The target is an acetyltransferase (GNAT) family protein from Desulfobaculum bizertense.

Target sequence: MSEQEHYVIRPALPRDIPVLIAMFNRTMPLVYKGIVPDELFPERLGIIATTLWREWTFVSVLHRATPGEALSLAEPPEHRGCGDPDGVGGLVHIVNDSHIGLLWLDDAFRGHGCGASLLDFAERHIAGTGHEEATLEVYAENTEAVKFYKHKGWKVSRRYVGEVGALVLAMHKELAG
Starting binder: MTLEELIREFAELFDRIENGEKKEGLEDYRELVESEMEKNKDDPEKQQMIDFFKEAEKEYLEQ

Every structure here is computed, and every effect on binding is read from how a prediction model rates the interface; nothing has been measured.

### Candidate 1: positions 53 and 56

Q: The baseline is the starting design. Its helix 3 places F53 on the target's P18 and W53, and A56 on P18. Do F53->I and A56->V together favour binding or disfavour it?

A: They disfavour it, by a wide predicted margin, and the baseline stays as it was. The model finds no reliable placement for the pair, so no new contacts can be read. One plausible reason is that isoleucine lacks the flat aromatic ring that F53 offers to proline and tryptophan.

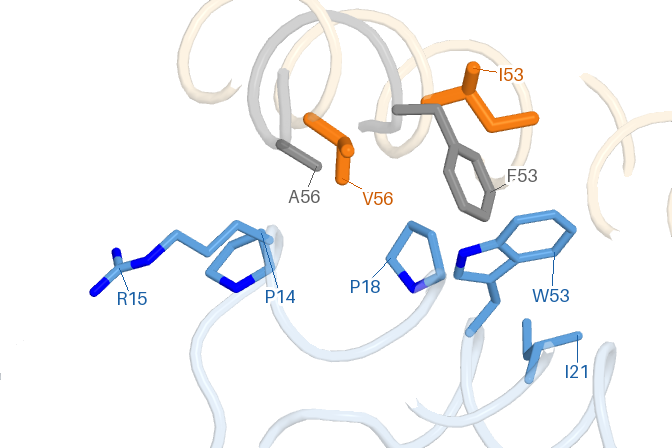
Close-up of F53->I and A56->V, old side chains gray, new ones orange, with target residues P14, R15, P18, I21 and W53 in blue. Only one of the repeated predictions is pictured each time, with dashes for its possible hydrogen bonds; the description keeps to bonds found in a majority of the models.

### Candidate 2: positions 4 and 14

Q: On helix 1 of the binder, E4 rests against the target's G46, and F14 covers P18 and V19. Is the pair E4->N and F14->E harmful or helpful?

A: Harmful, apparently, and the predicted loss is large. The baseline is kept. No trustworthy pose emerges for either new residue. A likely factor is F14->E, which puts a charged side chain where a greasy ring had covered proline and valine.

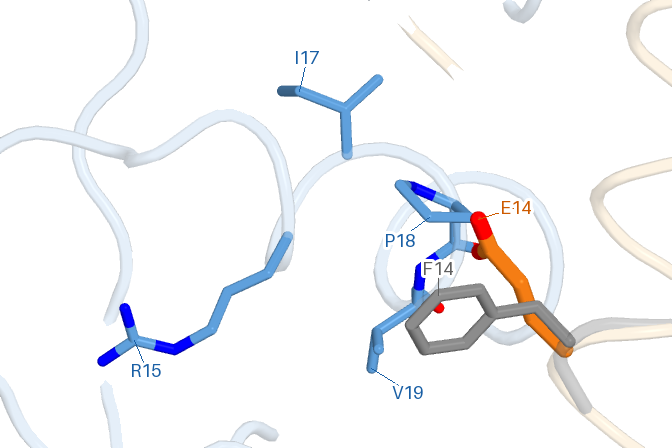
Close-up of F14->E, laid onto the earlier design's pose, with target residues R15, I17, P18 and V19.

### Candidate 3: positions 4 and 7

Q: I'm planning to introduce E4->Q and I7->E. E4 touches the target's G46; I7, one helical turn along, sits among A49, T50 and W53. What happens to binding?

A: Binding decreases sharply in the prediction, so the baseline stands. Q4 still meets G46, and E7 reaches the same three residues as I7, even adding hydrogen bonds to T50 and W53. But the binder's L3 and E45 lose W53, and D15 loses its salt bridge with R26. Perhaps a charge placed against alanine and tryptophan costs more than the new hydrogen bonds return.

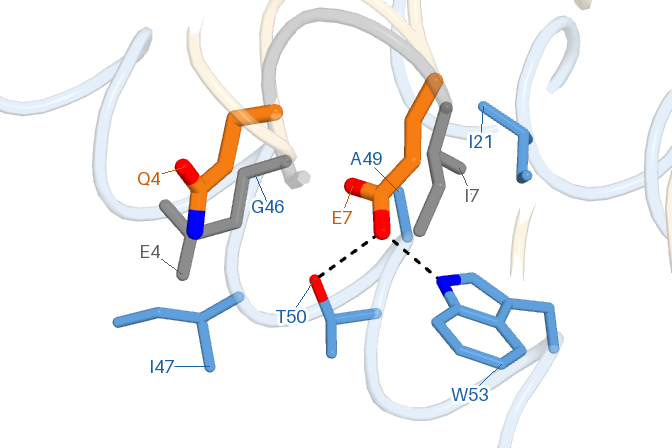
Close-up of E4->Q and I7->E, with target residues I21, G46, I47, A49, T50 and W53.

### Candidate 4: positions 8 and 56

Q: The binder's R8, on helix 1, lies on the target's L45, while A56, on helix 3, touches P18. How do R8->L and A56->V change affinity for the target?

A: They probably raise it: the pair is predicted to be better, and both edits enter the baseline. L8 now reaches G46 and A49 as well as L45, and V56 reaches P14 and R15 as well as P18. Y60 gives up P85 and Q63 gives up R15, apparently at an affordable price. The larger nonpolar surface is a reasonable explanation, though the two edits can't be separated here.

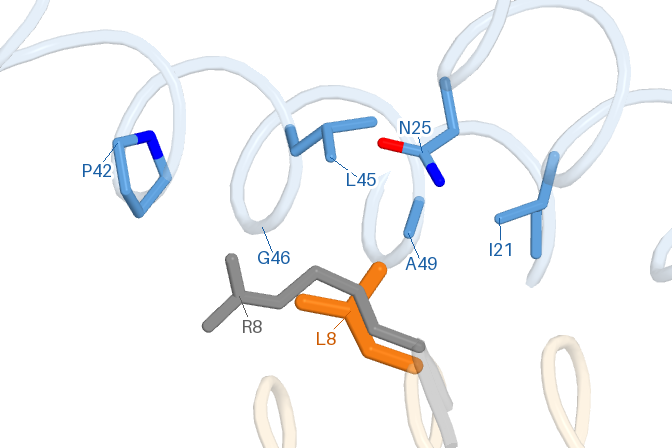
Close-up of R8->L, with target residues I21, N25, P42, L45, G46 and A49.

### Candidate 5: positions 11, 18 and 60

Q: In the new baseline, A11 touches the target's P18 and I21, E18 only grazes V19, and Y60 has no lasting contact. Hypothetically, would A11->L, E18->R and Y60->Q make this binder worse at binding the target or better?

A: Worse, and by a lot, according to the prediction. The baseline is unchanged. The new residues get no dependable placement. Leucine is much bulkier than alanine, so crowding at position 11 is one possible cause, but three edits arrive together.

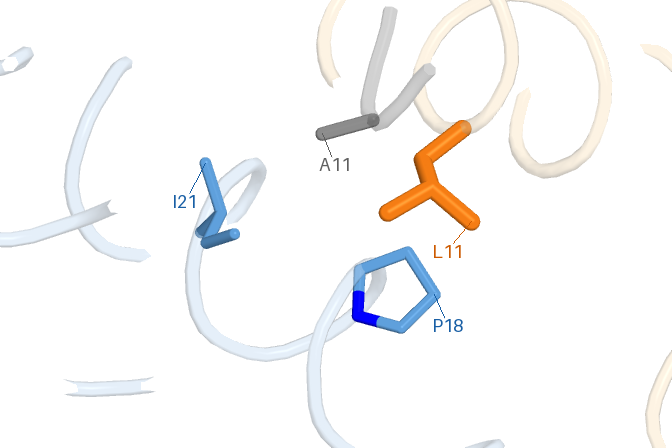
Close-up of A11->L, laid onto the earlier design's pose, with target residues P18 and I21.

### Candidate 6: positions 8 and 56

Q: The baseline's L8 covers the target's L45, G46 and A49, and its V56 covers P14, R15 and P18. Do L8->Q and V56->E favour binding or disfavour it?

A: They disfavour it heavily, the model predicts, and neither is adopted. It offers no pose worth interpreting. Both edits swap a nonpolar side chain for a polar or charged one, which probably suits these largely nonpolar contacts poorly.

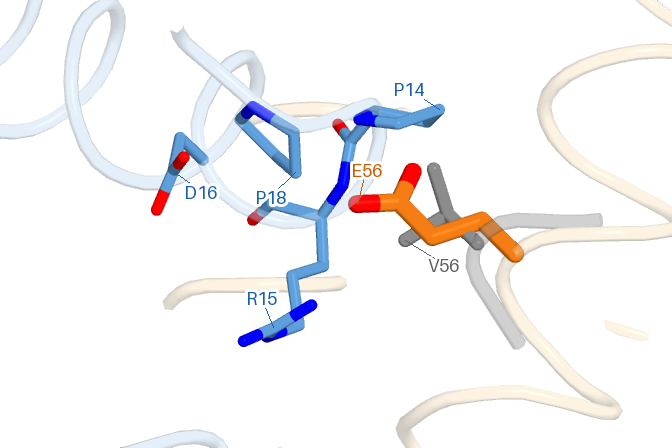
Close-up of V56->E, laid onto the earlier design's pose, with target residues P14, R15, D16 and P18.

### Candidate 7: positions 3, 45 and 56

Q: L3 lies against the target's W53. E45 does too, and also forms a salt bridge with R54. V56 covers P14, R15 and P18. Is the set L3->M, E45->D and V56->I harmful or helpful?

A: Neither, apparently: predicted binding is about the same, and the baseline stays. M3 keeps W53, I56 keeps all three of its partners, and D45 keeps the salt bridge while losing W53. Y60 picks up R15. Each edit preserves the character of the residue it replaces, which may be why so little changes.

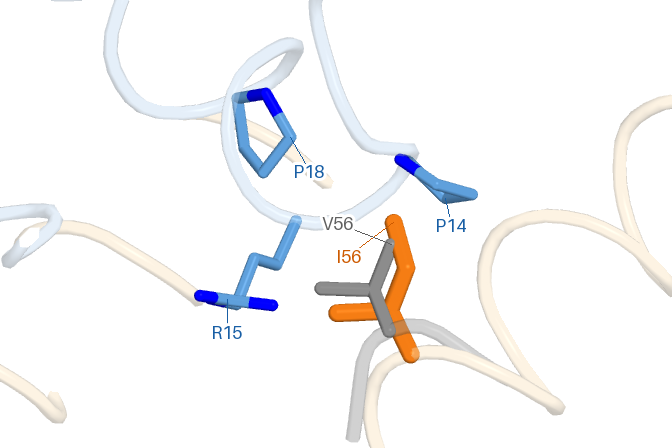
Close-up of V56->I, with target residues P14, R15 and P18.

### Candidate 8: positions 8 and 49

Q: I'm planning to introduce L8->R, which restores the starting residue opposite the target's L45, G46 and A49, and M49->F, on helix 3 where M49 meets W53. What happens to binding?

A: Binding is predicted to drop steeply, and the baseline holds. The model commits to no pose for the pair. Arginine brings a charge back to a nonpolar contact, which may contribute; phenylalanine's share is unknown.

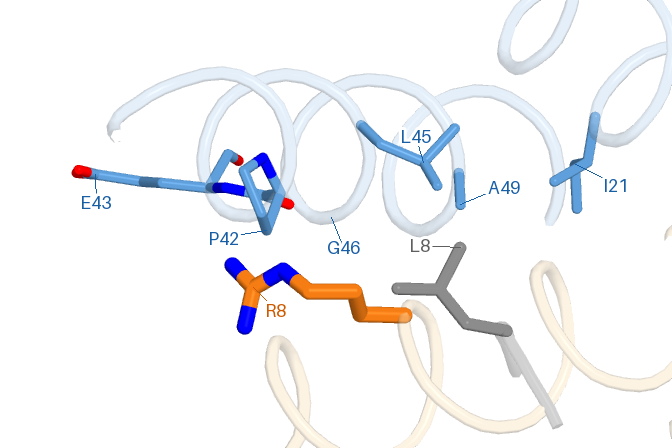
Close-up of L8->R, with target residues I21, P42, E43, L45, G46 and A49.

### Candidate 9: positions 11 and 45

Q: A11 nestles against the target's P18 and I21; E45 touches W53 and pairs with R54. How do A11->M and E45->F change affinity?

A: They probably lower it, with a large predicted loss, so the baseline remains. The placement is too uncertain to read. Phenylalanine has no negative charge to pair with R54, which could account for part of the damage.

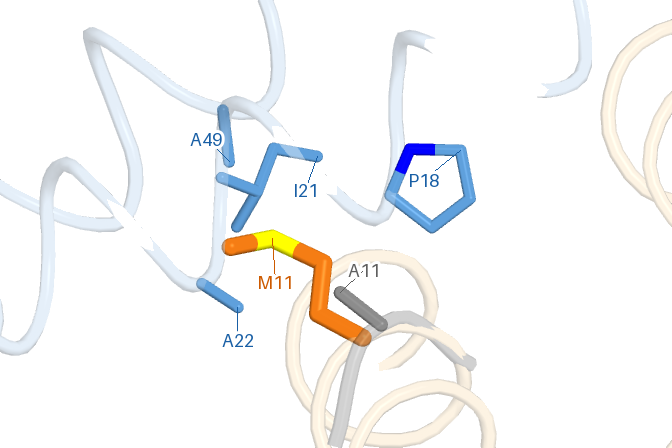
Close-up of A11->M, laid onto the earlier design's pose, with target residues P18, I21, A22 and A49.

### Candidate 10: positions 15, 33 and 49

Q: In the baseline, D15 touches the target's A22, V33 on helix 2 has no steady contact, and M49 lies on W53. Hypothetically, would D15->Q, V33->S and M49->L make this binder worse or better?

A: Better, the model predicts, and all three edits join the baseline. Yet the contacts don't explain it. Q15 still meets A22, L49 still meets W53, and S33 still touches nothing, while L8 loses A49 and V56 loses P18. Which edit matters remains open.

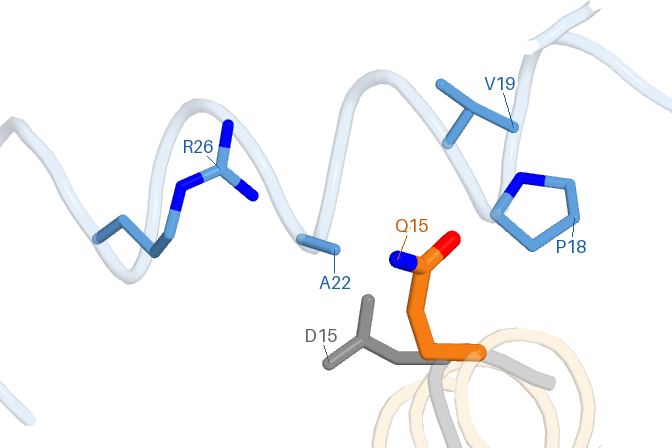
Close-up of D15->Q, with target residues P18, V19, A22 and R26.

### Candidate 11: positions 3 and 53

Q: With those three edits in the baseline, L3 still touches the target's W53, and F53 touches P18. Do L3->T and F53->V favour binding or disfavour it?

A: They disfavour it in the prediction, plainly though not drastically, and the baseline is retained. T3 keeps W53, but V53 has no steady contact left. Valine is smaller than phenylalanine, and probably too short to cover P18.

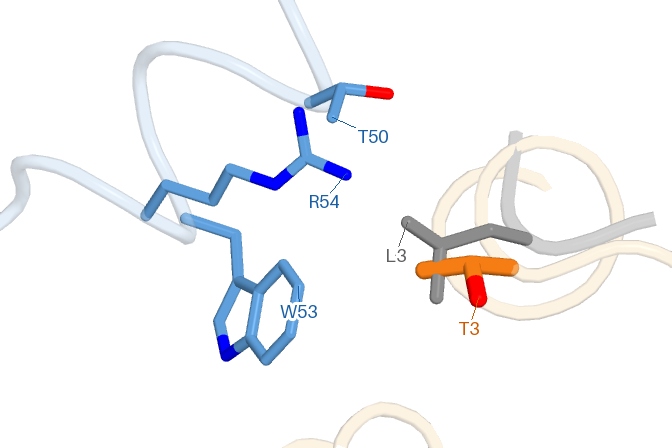
Close-up of L3->T, with target residues T50, W53 and R54.

### Candidate 12: positions 18, 49 and 53

Q: E18 has no steady contact, L49 lies on the target's W53, and F53 lies on P18. Is the set E18->A, L49->M and F53->Y harmful or helpful?

A: Harmful, apparently: predicted binding is worse, and the baseline stays. The contacts give no reason. M49 keeps W53, Y53 keeps P18, and L8 even regains A49. The added hydroxyl of tyrosine may be unwelcome beside proline, but that is only a guess.

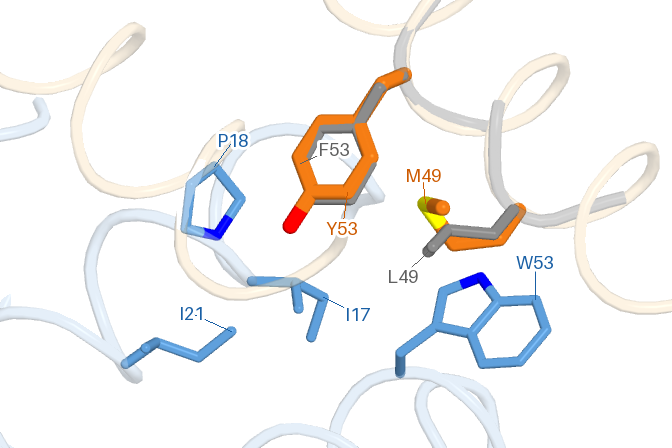
Close-up of L49->M and F53->Y, with target residues I17, P18, I21 and W53.

### Candidate 13: positions 52 and 60

Q: I'm planning to introduce F52->L and Y60->F, both on helix 3. F52 spans the target's P14, I17, W53 and W56; Y60 rests on R15. What happens to binding?

A: Binding falls far below the baseline in the prediction, and the baseline is kept. L52 holds P14 and W53 but lets go of I17 and W56. F60 loses R15, and L3 loses W53. Leucine's smaller, non-aromatic side chain probably can't fill the space that F52 does.

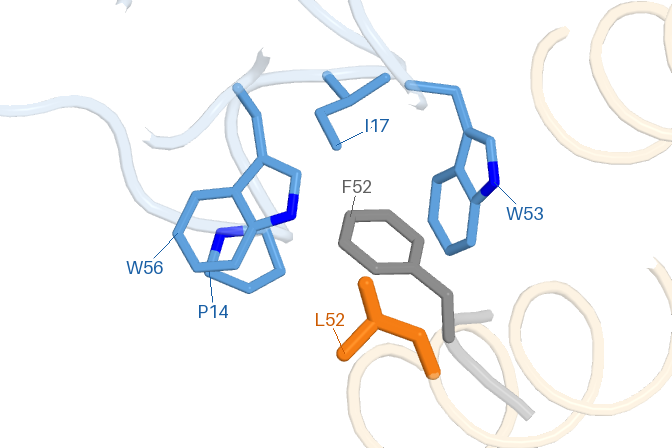
Close-up of F52->L, with target residues P14, I17, W53 and W56.

### Candidate 14: positions 4, 51 and 56

Q: E4 touches the target's G46, D51 on helix 3 touches nothing steadily, and V56 touches P14 and R15. How do E4->D, D51->S and V56->I change affinity?

A: They probably leave it unchanged, and the baseline carries on as before. D4 keeps G46, S51 remains without a contact, and I56 adds P18 to its two partners. These are mild replacements, so a flat prediction is unsurprising.

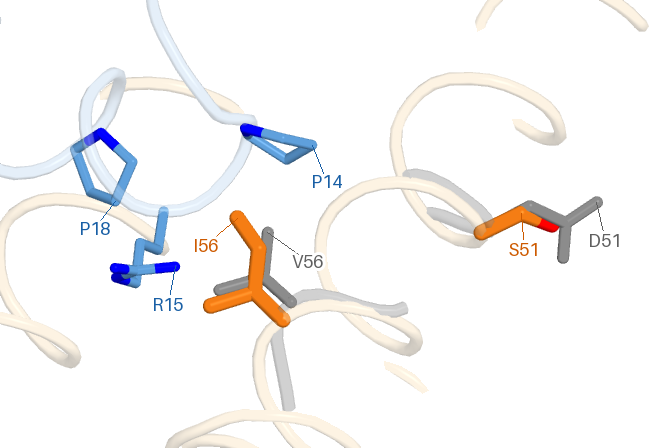
Close-up of D51->S and V56->I, with target residues P14, R15 and P18.

### Candidate 15: positions 4 and 56

Q: Hypothetically, would E4->Q, opposite the target's G46, and V56->I, opposite P14 and R15, make this binder worse or better?

A: Neither better nor worse, by the model's prediction, and the baseline stays. Q4 keeps G46, and I56 again gains P18. Glycine has no side chain to pair with a charge, so losing the one on E4 may matter little.

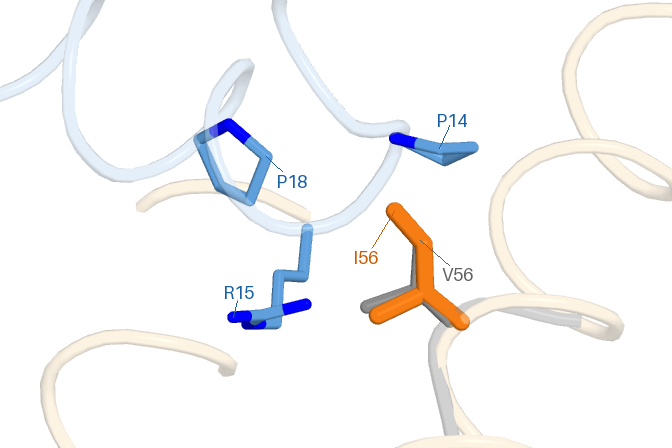
Close-up of V56->I, with target residues P14, R15 and P18.

### Candidate 16: positions 7 and 14

Q: I7 sits on the target's A49, T50 and W53, and F14 on R15, P18 and V19. Do I7->Q and F14->K favour binding or disfavour it?

A: They disfavour it strongly, in the prediction, and the baseline is untouched. Neither residue is placed with confidence. Two nonpolar side chains become polar or charged, and lysine also brings a positive charge near R15, so the mismatch is easy to suspect.

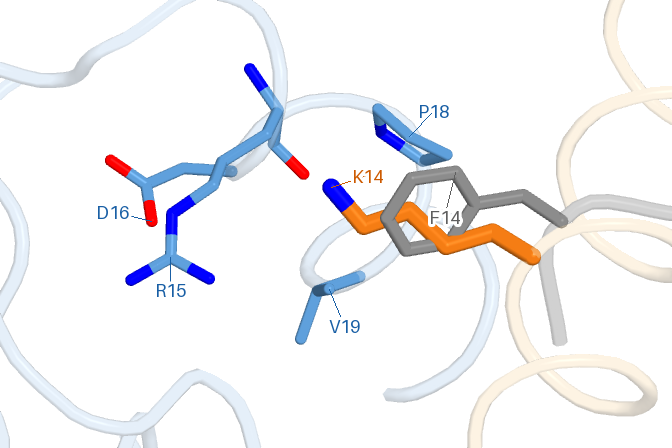
Close-up of F14->K, laid onto the earlier design's pose, with target residues R15, D16, P18 and V19.

### Candidate 17: positions 48 and 52

Q: Q48 brushes the target's W53, and F52 reaches P14, I17, W53 and W56. Is the pair Q48->V and F52->V harmful or helpful?

A: Harmful, apparently, with a large predicted loss, and the baseline stands. The model gives no firm pose. Valine is far smaller than phenylalanine and probably leaves much of F52's site uncovered.

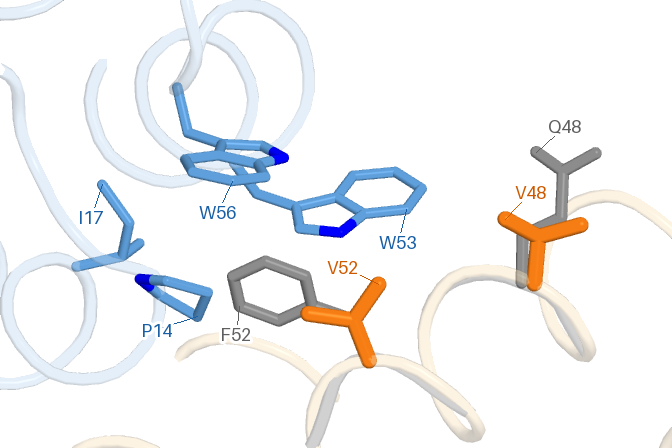
Close-up of Q48->V and F52->V, laid onto the earlier design's pose, with target residues P14, I17, W53 and W56.

### Candidate 18: positions 52 and 53

Q: I'm planning to introduce F52->M and F53->A, replacing the ring on the target's P14, I17, W53 and W56 and its neighbour on P18. What happens to binding?

A: Binding decreases greatly, the model predicts, and the baseline is kept. M52 retains only P14 and W53, and A53 touches nothing steadily. L3 and E45 also lose W53, while E59 gains a salt bridge with R15. That gain probably can't offset the loss of two aromatic side chains.

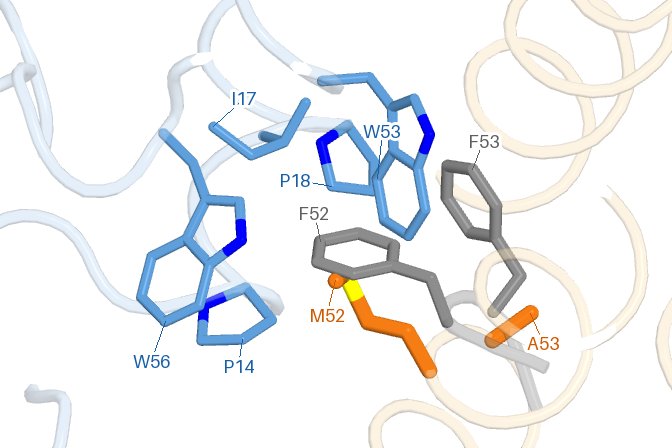
Close-up of F52->M and F53->A, with target residues P14, I17, P18, W53 and W56.

### Candidate 19: positions 4, 11 and 49

Q: E4 touches the target's G46, A11 touches P18 and I21, and L49 touches W53. How do E4->R, A11->G and L49->H change affinity?

A: They probably lower it, and by a lot, so the baseline is unchanged. No credible placement appears. Histidine is more polar than leucine and may suit W53 less well, but the three effects can't be separated.

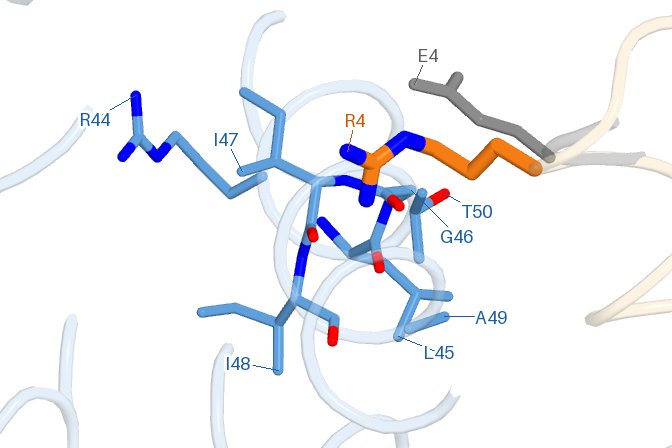
Close-up of E4->R, laid onto the earlier design's pose, with target residues R44, L45, G46, I47, I48, A49 and T50.

### What this target wants from a binder

The overall best is the baseline from candidate 10, carrying R8->L, D15->Q, V33->S, M49->L and A56->V. It is predicted to bind far better than the starting design.

Final binder: MTLEELILEFAELFQRIENGEKKEGLEDYRELSESEMEKNKDDPEKQQLIDFFKEVEKEYLEQ

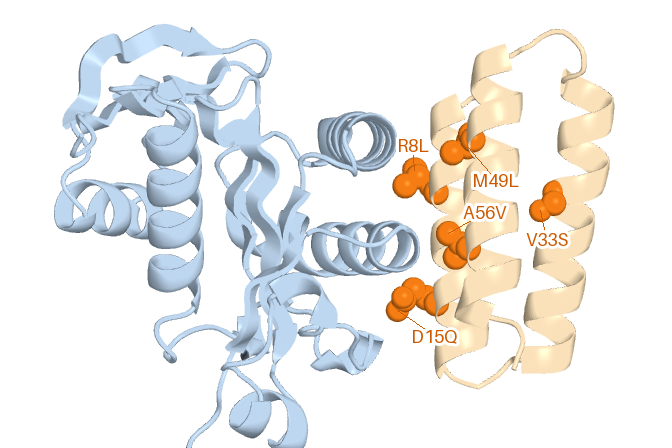
The whole final complex, target pale blue and binder pale orange, with the side chains that differ from the start as orange spheres.

The predictions favor a largely nonpolar binder face, built from helices 1 and 3. Phenylalanine at 52 looks central, spanning P14, I17, W53 and W56: leucine, valine and methionine each come with a large loss, always beside another edit. Phenylalanine at 53 also seems worth keeping, since all four replacements appear in losing candidates.

On helix 1, I7 and F14 should stay nonpolar. I7->E is the likelier culprit in candidate 3, because E4->Q proves harmless in candidate 15. Position 8 favors leucine over arginine or glutamine, and position 56 accepts valine or isoleucine, while glutamate appears only in a heavy loss. A11 is best left alone, as leucine, methionine and glycine all sit in failed sets.

Against W53, position 3 takes leucine or methionine, and leucine at 49 belongs to the best design. Position 45 wants an acid for R54, and aspartate serves about as well as glutamate. Position 4 is forgiving: aspartate and glutamine are both tolerated.

What to avoid, then, is charge or polarity in the nonpolar contacts, and shrinking the phenylalanines. Most edits were tested in company, so these remain leanings, not proofs.